The surface this binder covers is a mostly helical patch at the C-terminal end of bacterial ferritin from Neisseria meningitidis, an iron-storage protein. Two leucines and an isoleucine form a hydrophobic stretch, with polar residues on either side. The binder is a 65-residue miniprotein that lays two helices against it. All structures and binding effects here are computed predictions, and none has been measured.

Target sequence: MQGNQAVVDYMNELLSGELAARDQYFIHSRLYSEWGYTKLFERLNHEMEEETTHAEDFIRRILMLGGTPKMARAELNIGTDVVSCLKADLQTEYEVRDALKKGIKLCEEAQDYVSRDLMVAQLKDTEEDHAHWLEQQLRLIELIGEGNYYQSQL

Starting binder: GPMTKEELIAEAERLKAQKADLLSKLREAKRDVKDKKLFRWVKKHVKIIAKNIDRQRREAEAAYS

Backbone model:
């Protein structure tokens, strides 16, 4: 099948973003493990696995549309403590959210509804699970303090 | 290396102080947080954290008794 070139090209940009997020969450999960925050490690390792699945879905769709999967190197936002890691990850989720919204509009204009549905499903995960959870962590830190939050993540 | 008796006593006291701070933060949240759903969520987490702190304190106390 030969897909719309603008959709395929933009999906490669989304793929690059998902792989960057996966790598960032991989690194942050291992920082949490080294620091002894087992629950943060487990959650971020799960997030890394979900971003891997998102990337796999884009790769499969790009190939179905006759495109070639590509990755542009992206600069990662690596934190130096728990709070800066959480904030960096939340900013990444907002960037992914905004990129997915742009891709959905492009798919609608191209009448590529299958690619649109893929992006809508990932947008739901981004907003209702990934970003929401990060927002809750940062709010809990604000309300009970870093030390108490760190204790909860052992 | 394993903790000494003096280190375990200090850890138990640190955990007592941490629980007192946590409960102080909960009182501040009760006063300051207007959203009832958010406050119930905070309280749920505080109860879990306090329980874990109490468990760790008792383990440290048992280790030097």
């Amino acid at each position: 099948m030969q897909g719309n070139q603008a959709v395929v090209d933009y999906m490669n940009e989304l793929l690059s973003g998902e792989l960057a997020a996966r790598d960032q969450y991989f690194i942050h999960s291992r920082l949490y493990s080294e620091w002894g925050y087992t629950k943060l490690f487990e959650r971020l390792n799960h997030e890394m696995e979900e971003e891997t699945t998102h990337a796999e879905d884009f790769i499969r769709r790009i190939l179905m549309l006759g495109g070639t999967p590509k990755m542009a190197r992206a600069e990662l936002n690596i934190g130096t403590d728990v709070v800066s890691c959480l904030k960096a990850d939340l900013q990444t989720e907002y960037e992914v959210r905004d990129a997915l919204k742009k891709g959905i509009k492009l798919c609608e204009e191209a009448q590529d509804y299958v690619s649109r549905d893929l992006m809508v499903a990932q947008l739901k995960d981004t907003e209702e699970d990934h970003a929401h959870w990060l927002e809750q962590q940062l709010r809990l830190i604000e309300l009970i303090g870093e030390g108490n939050y760190y204790q909860s993540q052992l | 290396g394993p903790m000494t008796k003096e280190e375990l006593i200090a850890e138990a006291e640190r955990l007592k102080a941490q629980k007192a701070d946590l409960l102080s933060k909960l009182r501040e949240a009760k006063r300051d947080v207007k959203d009832k759903k958010l406050f119930r969520w905070v309280k749920k987490h505080v109860k879990i954290i306090a329980k874990n702190i109490d468990r760790q304190r008792r383990e440290a106390e048992a280790a030097y008794s």

Residues named with numbers up to 65 belong to the binder, and those above 130 to the target. Each trial makes one or more swaps in the working design, the best so far, and is compared with it.

Is Glu28Lys/Trp41Phe likely to strengthen binding?

Result: No, it is predicted to be about neutral, and the working design stays. On the second helix, Phe41 rests against the target's Gln136 and Leu140 as tryptophan does, so a smaller ring seems adequate here. Position 28 has no stable contact either way. Elsewhere, Gln18 loses its hydrogen bond to the Gly147 backbone and Ile53 its packing on Gln151, without evident net cost.

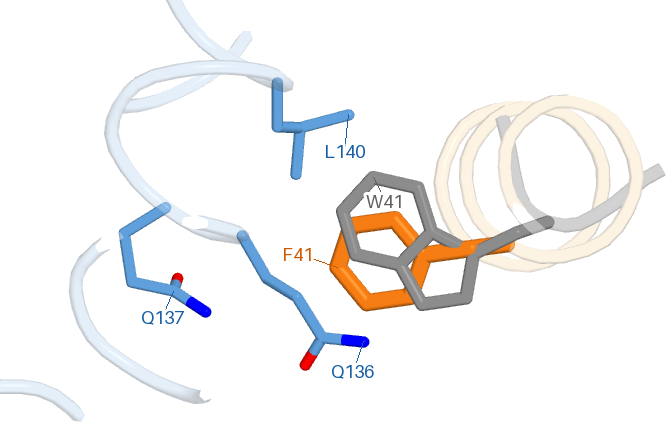
Trp41Phe, with the old side chain gray, the new one orange, and target residues Gln136, Gln137 and Leu140 blue. Each close-up shows one of several predicted models, with close polar atoms joined by dashes; a bond that most other predictions lack is treated as absent in the text.

Which binds more strongly, Lys25Leu/Trp41Ile or the working design?

Result: The working design, by a wide predicted margin. In it, Lys25 on the first helix lies against Ile144, and Trp41 covers Gln136 and Leu140. The variant cannot be placed reliably on the target. A branched isoleucine may be a poor substitute for a flat ring, but either swap could be responsible.

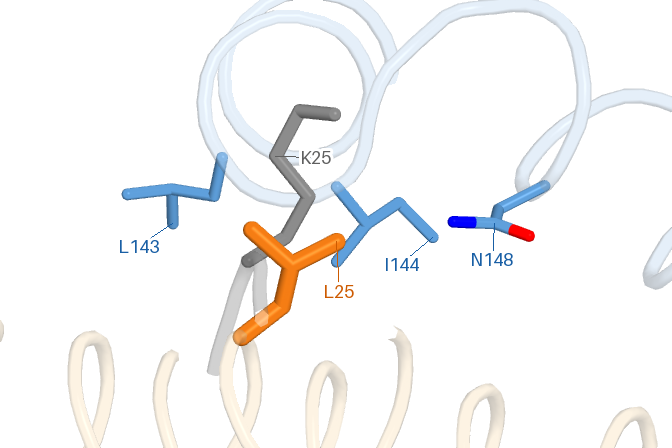
Lys25Leu beside target residues Leu143, Ile144 and Asn148.

Does Arg14Lys/Ile53Thr sacrifice binding strength?

Result: Yes, the predicted loss is large. Ile53 on the second helix sits against Gln151, which the shorter threonine only grazes. Arg14's faint touch on that glutamine disappears with lysine, and Gln18 loses its hold on both Gly147 and Gln151. Together the swaps seem to loosen this end of the interface.

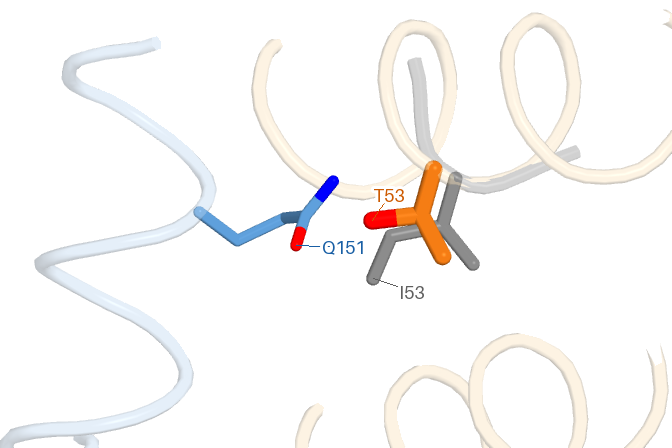
Ile53Thr beside the target's Gln151.

How does Gln18Phe/Trp41Tyr rate as a change to binding?

Result: Very harmful, according to the prediction. Phenylalanine cannot make the side-chain hydrogen bond that Gln18 offers the Gly147 backbone, while tyrosine retains a ring at the position facing Leu140. That casts more suspicion on position 18, but no dependable bound arrangement emerges, and the swaps are not tested separately.

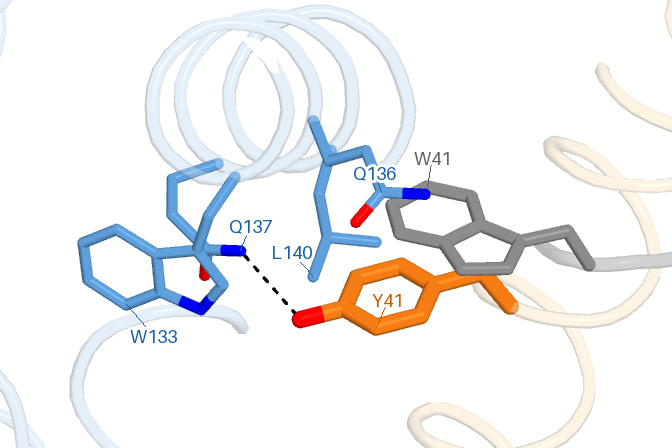
Trp41Tyr with target residues Trp133, Gln136, Gln137 and Leu140.

Should we expect Leu15Val to keep, gain or lose binding?

Result: It is expected to lose binding. Leu15 on the first helix only brushes Gln151, and valine makes no lasting contact. Although Ile49 gains packing on Gln151, Gln18 lets go of Gly147 and Gln151, and Leu22 leaves Ile144. A residue at the margin may therefore matter by helping to seat its helix.

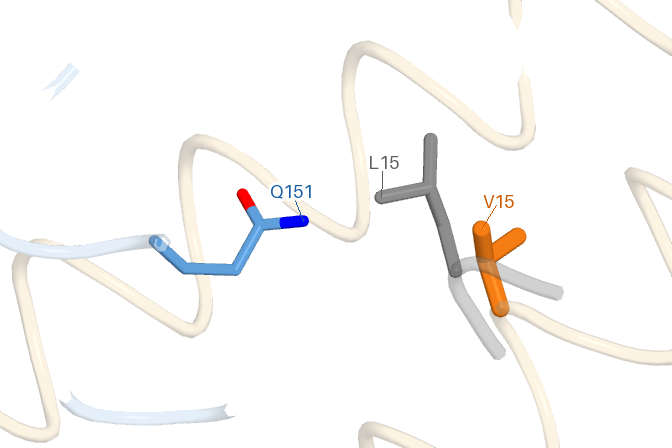
Leu15Val near the target's Gln151.

Can Trp41Ser be regarded as beneficial for engaging the target?

Result: No, it is predicted to be strongly detrimental. Tryptophan spreads over Gln136 and Leu140, whereas small, polar serine holds neither. Since this swap comes alone, it is our clearest evidence that position 41 matters, probably by shielding the target's leucine from water.

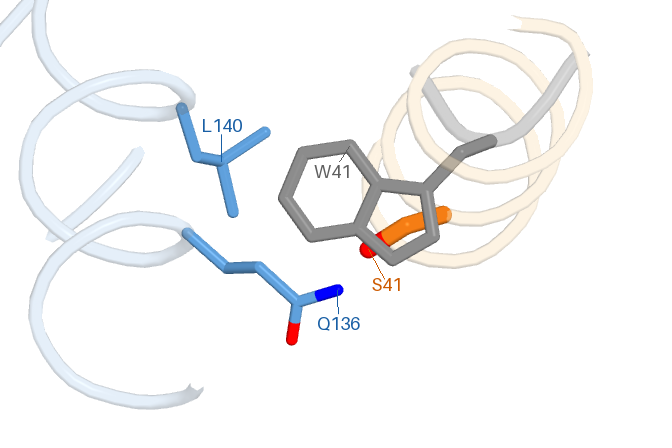
Trp41Ser opposite target residues Gln136 and Leu140.

Is Asp21Asn/Trp41Gln likely to tighten binding?

Result: No, computed binding is far weaker, and the variant has no convincing placement. Asp21 on the first helix accepts a hydrogen bond from Asn148, which neutral asparagine might do less well. Glutamine at 41 lacks a broad nonpolar face for Leu140. That echoes the serine trial, though both swaps may contribute.

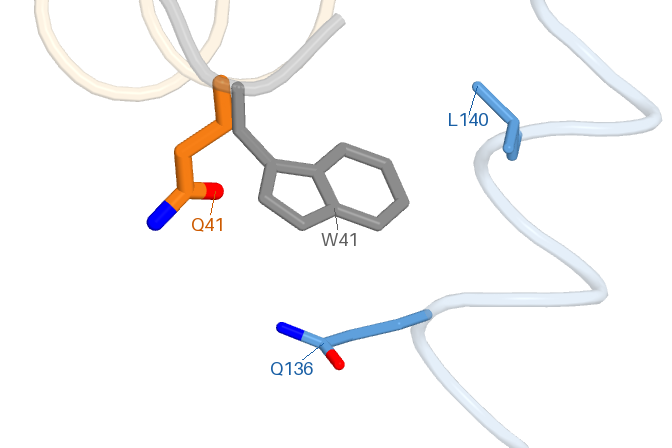
Trp41Gln opposite target residues Gln136 and Leu140.

If we rank His45Tyr against the working design, which holds the target more strongly?

Result: The working design is predicted to be stronger. Like histidine, tyrosine at this second-helix position leans on Leu140, and it even adds a hydrogen bond to Gln153. The contacts do not explain the decline, a reminder that an extra hydrogen bond need not be a net gain.

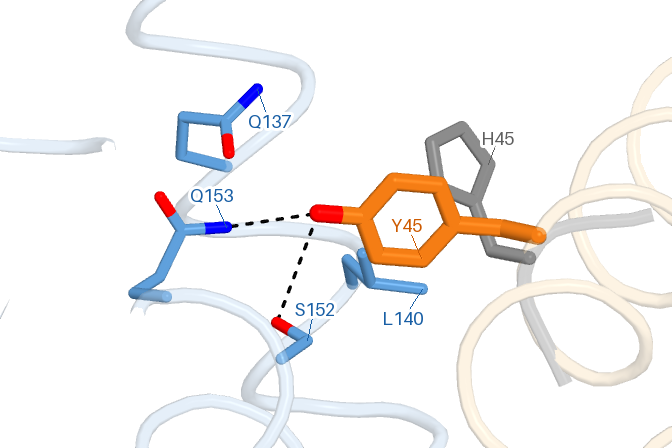
His45Tyr among target residues Gln137, Leu140, Ser152 and Gln153.

Does Gln18Thr/Leu22Tyr/Gln56Trp give up binding strength?

Result: Yes, a great deal in the prediction. In the working design, Gln18 bonds to the Gly147 backbone, Leu22 nestles against Ile144 and Asn148, and Gln56 bonds to Gln151. Shortening the first and enlarging the others plausibly spoils the fit, but the variant's position is too uncertain to show how.

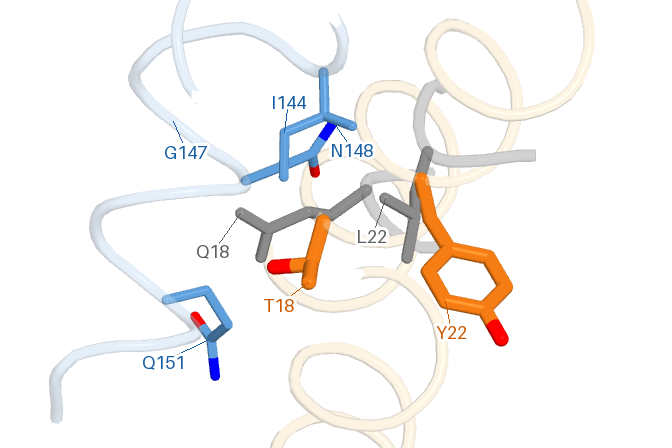
Leu22Tyr and Gln18Thr, overlaid on the earlier design's pose, with target residues Ile144, Gly147, Asn148 and Gln151.

How would you rate Val42Leu for its effect on binding?

Result: It is predicted to be beneficial, and the variant becomes the working design. Both valine and leucine meet Leu143 from the second helix. With the partner unchanged, the likely explanation is that leucine's extra carbon and longer reach fill the space beside this hydrophobic residue better.

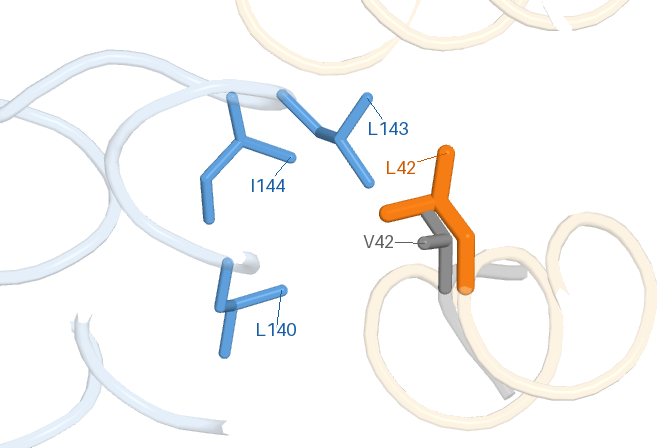
Val42Leu with target residues Leu140, Leu143 and Ile144.

Would you expect Leu23Lys/Trp41Phe to keep, gain or lose binding?

Result: A large loss is expected. Trp41 now reaches Arg139 as well as Gln136 and Leu140, and phenylalanine keeps only the latter two. Position 23 on the first helix has no persistent target contact before or after. Because Phe41 was tolerated earlier, lysine may be disturbing the binder's own packing, although the lost Arg139 contact could also count.

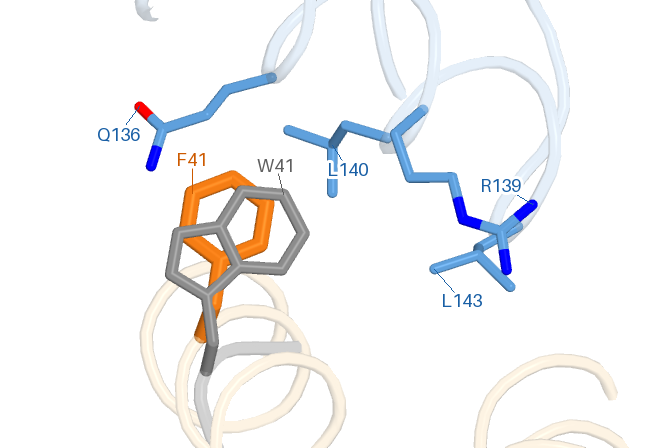
Trp41Phe with target residues Gln136, Arg139, Leu140 and Leu143.

Can we count Leu38Phe/Leu42Asp as a help in engaging the target?

Result: No, modelled binding is much worse, with no trustworthy bound structure. Before the swaps, Leu38 on the second helix lies along Arg139, and Leu42 meets Leu143. Burying a charged aspartate against leucine should be costly, and the bulkier ring at 38 may add to the trouble.

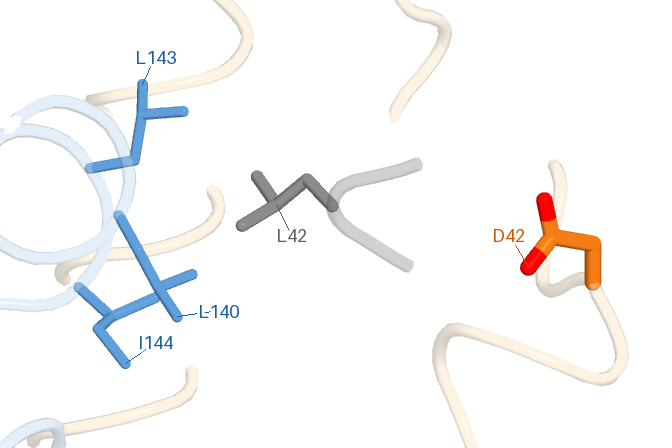
Leu42Asp, overlaid on the earlier design's pose, with target residues Leu140, Leu143 and Ile144.

Is Leu26Phe/Trp41Phe/Leu42Val likely to strengthen binding?

Result: Yes, predicted binding improves, and all three swaps enter the working design. Phe41 keeps Gln136 and Leu140 but gives up Arg139, and the restored Val42 meets Leu140 in place of Leu143. Elsewhere, Val33 in the binder's loop reaches Leu143, and Gln18 gains hydrogen bonds to Asn148 and Gln151, while Arg14 loses one to Gln151. Neither residue at 26 steadily touches the target, so phenylalanine there might adjust how the helices sit, but no single swap can take the credit.

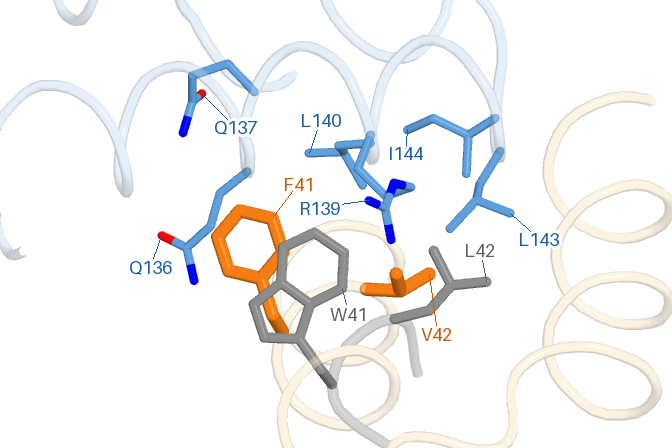
Trp41Phe and Leu42Val with target residues Gln136, Gln137, Arg139, Leu140, Leu143 and Ile144.

Between Val33Asn/Ile53Arg and the working design, which binds more strongly?

Result: The prediction heavily favors the working design. Polar Asn33 drops the loop's contact with Leu143, though Ala29 now touches that leucine. Arg53 trades packing on Gln151 for a hydrogen bond to Asn148, and Gln18 loses its bonds to Gly147, Asn148 and Gln151. The long arginine may be displacing Gln18 from its partners.

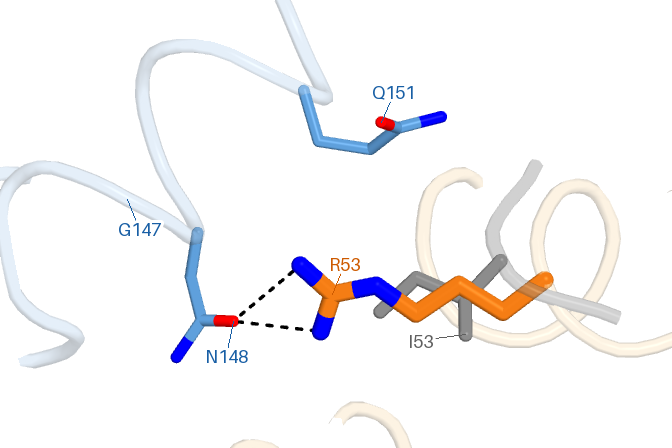
Ile53Arg beside target residues Gly147, Asn148 and Gln151.

Does Ala29Val/His45Asn sacrifice binding strength?

Result: No, computed strength improves, and both swaps are carried forward. Ala29 on the first helix has no stable contact in the preceding working design, whereas valine reaches Leu143, which Leu38 now also meets. Asn45 stays against Leu140 as histidine does. Fuller burial of Leu143 is a reasonable explanation, though asparagine may contribute too.

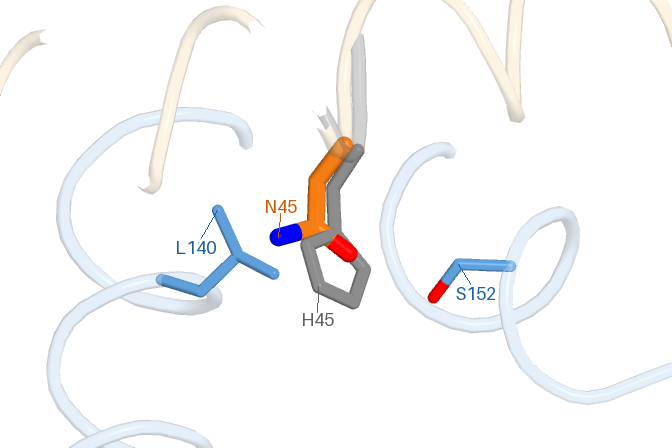
His45Asn beside target residues Leu140 and Ser152.

How should we rate Lys25Thr/Val42Met as a change to binding?

Result: It is predicted to be severely harmful. Lys25's packing on Ile144 gives way to threonine's glancing touch on Leu143 and Ile144. Val42 sits on Leu140, but methionine only skims Leu140 and Ile144, and Leu22 also loses Ile144. Threonine may be too short to replace lysine's hydrocarbon stem. Length alone is unlikely to be the problem at 42, where leucine helped earlier.

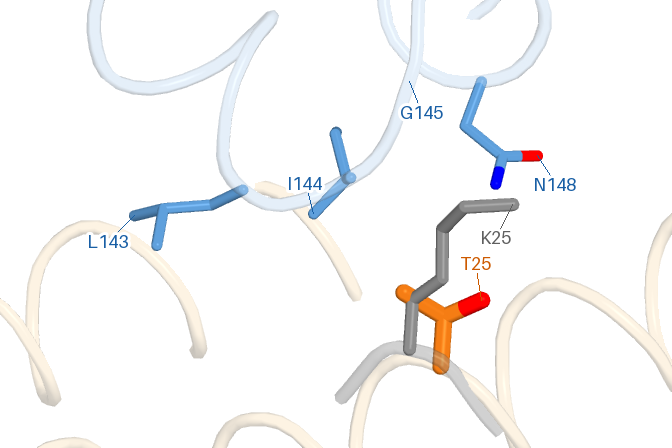
Lys25Thr with target residues Leu143, Ile144, Gly145 and Asn148.

Is the Gln18Asn variant expected to keep, gain or lose binding?

Result: It is expected to lose a great deal. Gln18 bonds to the Gly147 backbone and to Gln151, while asparagine scarcely reaches Asn148 and Gln151. Ile49 also comes off Asn148, and Asn52 loses its bond to the Gln151 backbone. The amide is the same but its tether is one carbon shorter, so reach appears decisive.

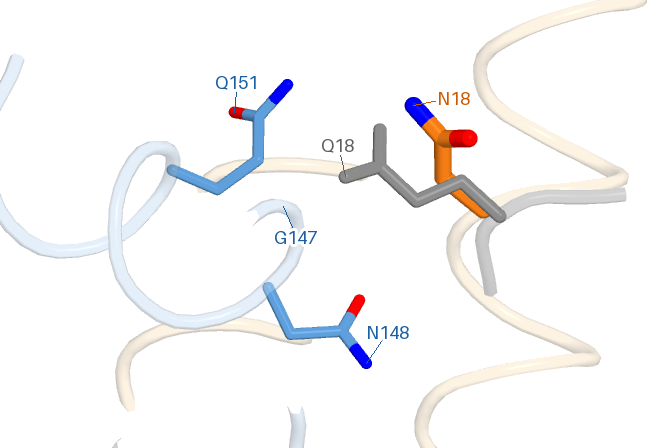
Gln18Asn beside target residues Gly147, Asn148 and Gln151.

The best design of the series differs from the start by Leu26Phe/Ala29Val/Trp41Phe/His45Asn. It is predicted to bind far better than the start, and its interface is modelled with confidence.

Final binder: GPMTKEELIAEAERLKAQKADLLSKFREVKRDVKDKKLFRFVKKNVKIIAKNIDRQRREAEAAYS

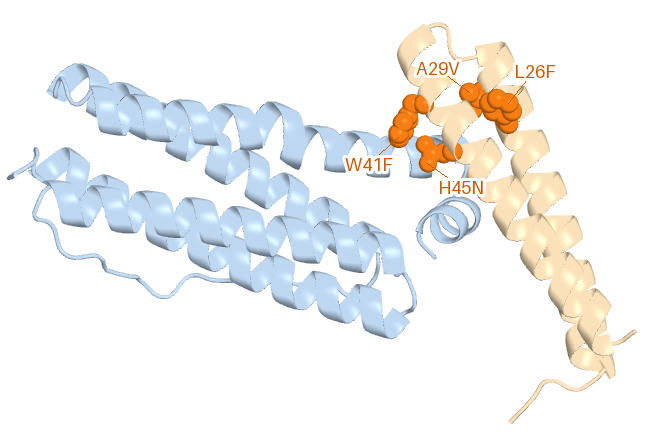
The final complex, with the target pale blue, the binder pale orange, and side chains that differ from the start as orange spheres.

What, then, does this target want from a binder? Over its hydrophobic stretch, the predictions favor close nonpolar cover: Leu22 and the long Lys25 on Ile144, Val29 and Leu38 on Leu143, and an aromatic ring at 41 over Leu140 and Gln136. Tryptophan or phenylalanine can supply that ring, and valine or leucine can serve at 42, depending on the other residues. At 45, they favor histidine over the larger tyrosine, and the best design carries compact asparagine.

At the polar end, the predictions favor a full-length glutamine at 18 to reach Gly147 and Gln151, with Asp21 bonded to Asn148. Around Gln151, Ile49 and Ile53 supply packing, and Asn52 and Gln56 supply hydrogen bonds. Single swaps argue against shortening residues 15 or 18 and against a small polar residue at 41. Combined swaps argue, less directly, against charge at 23 or 42 and against polar replacements for Ile53.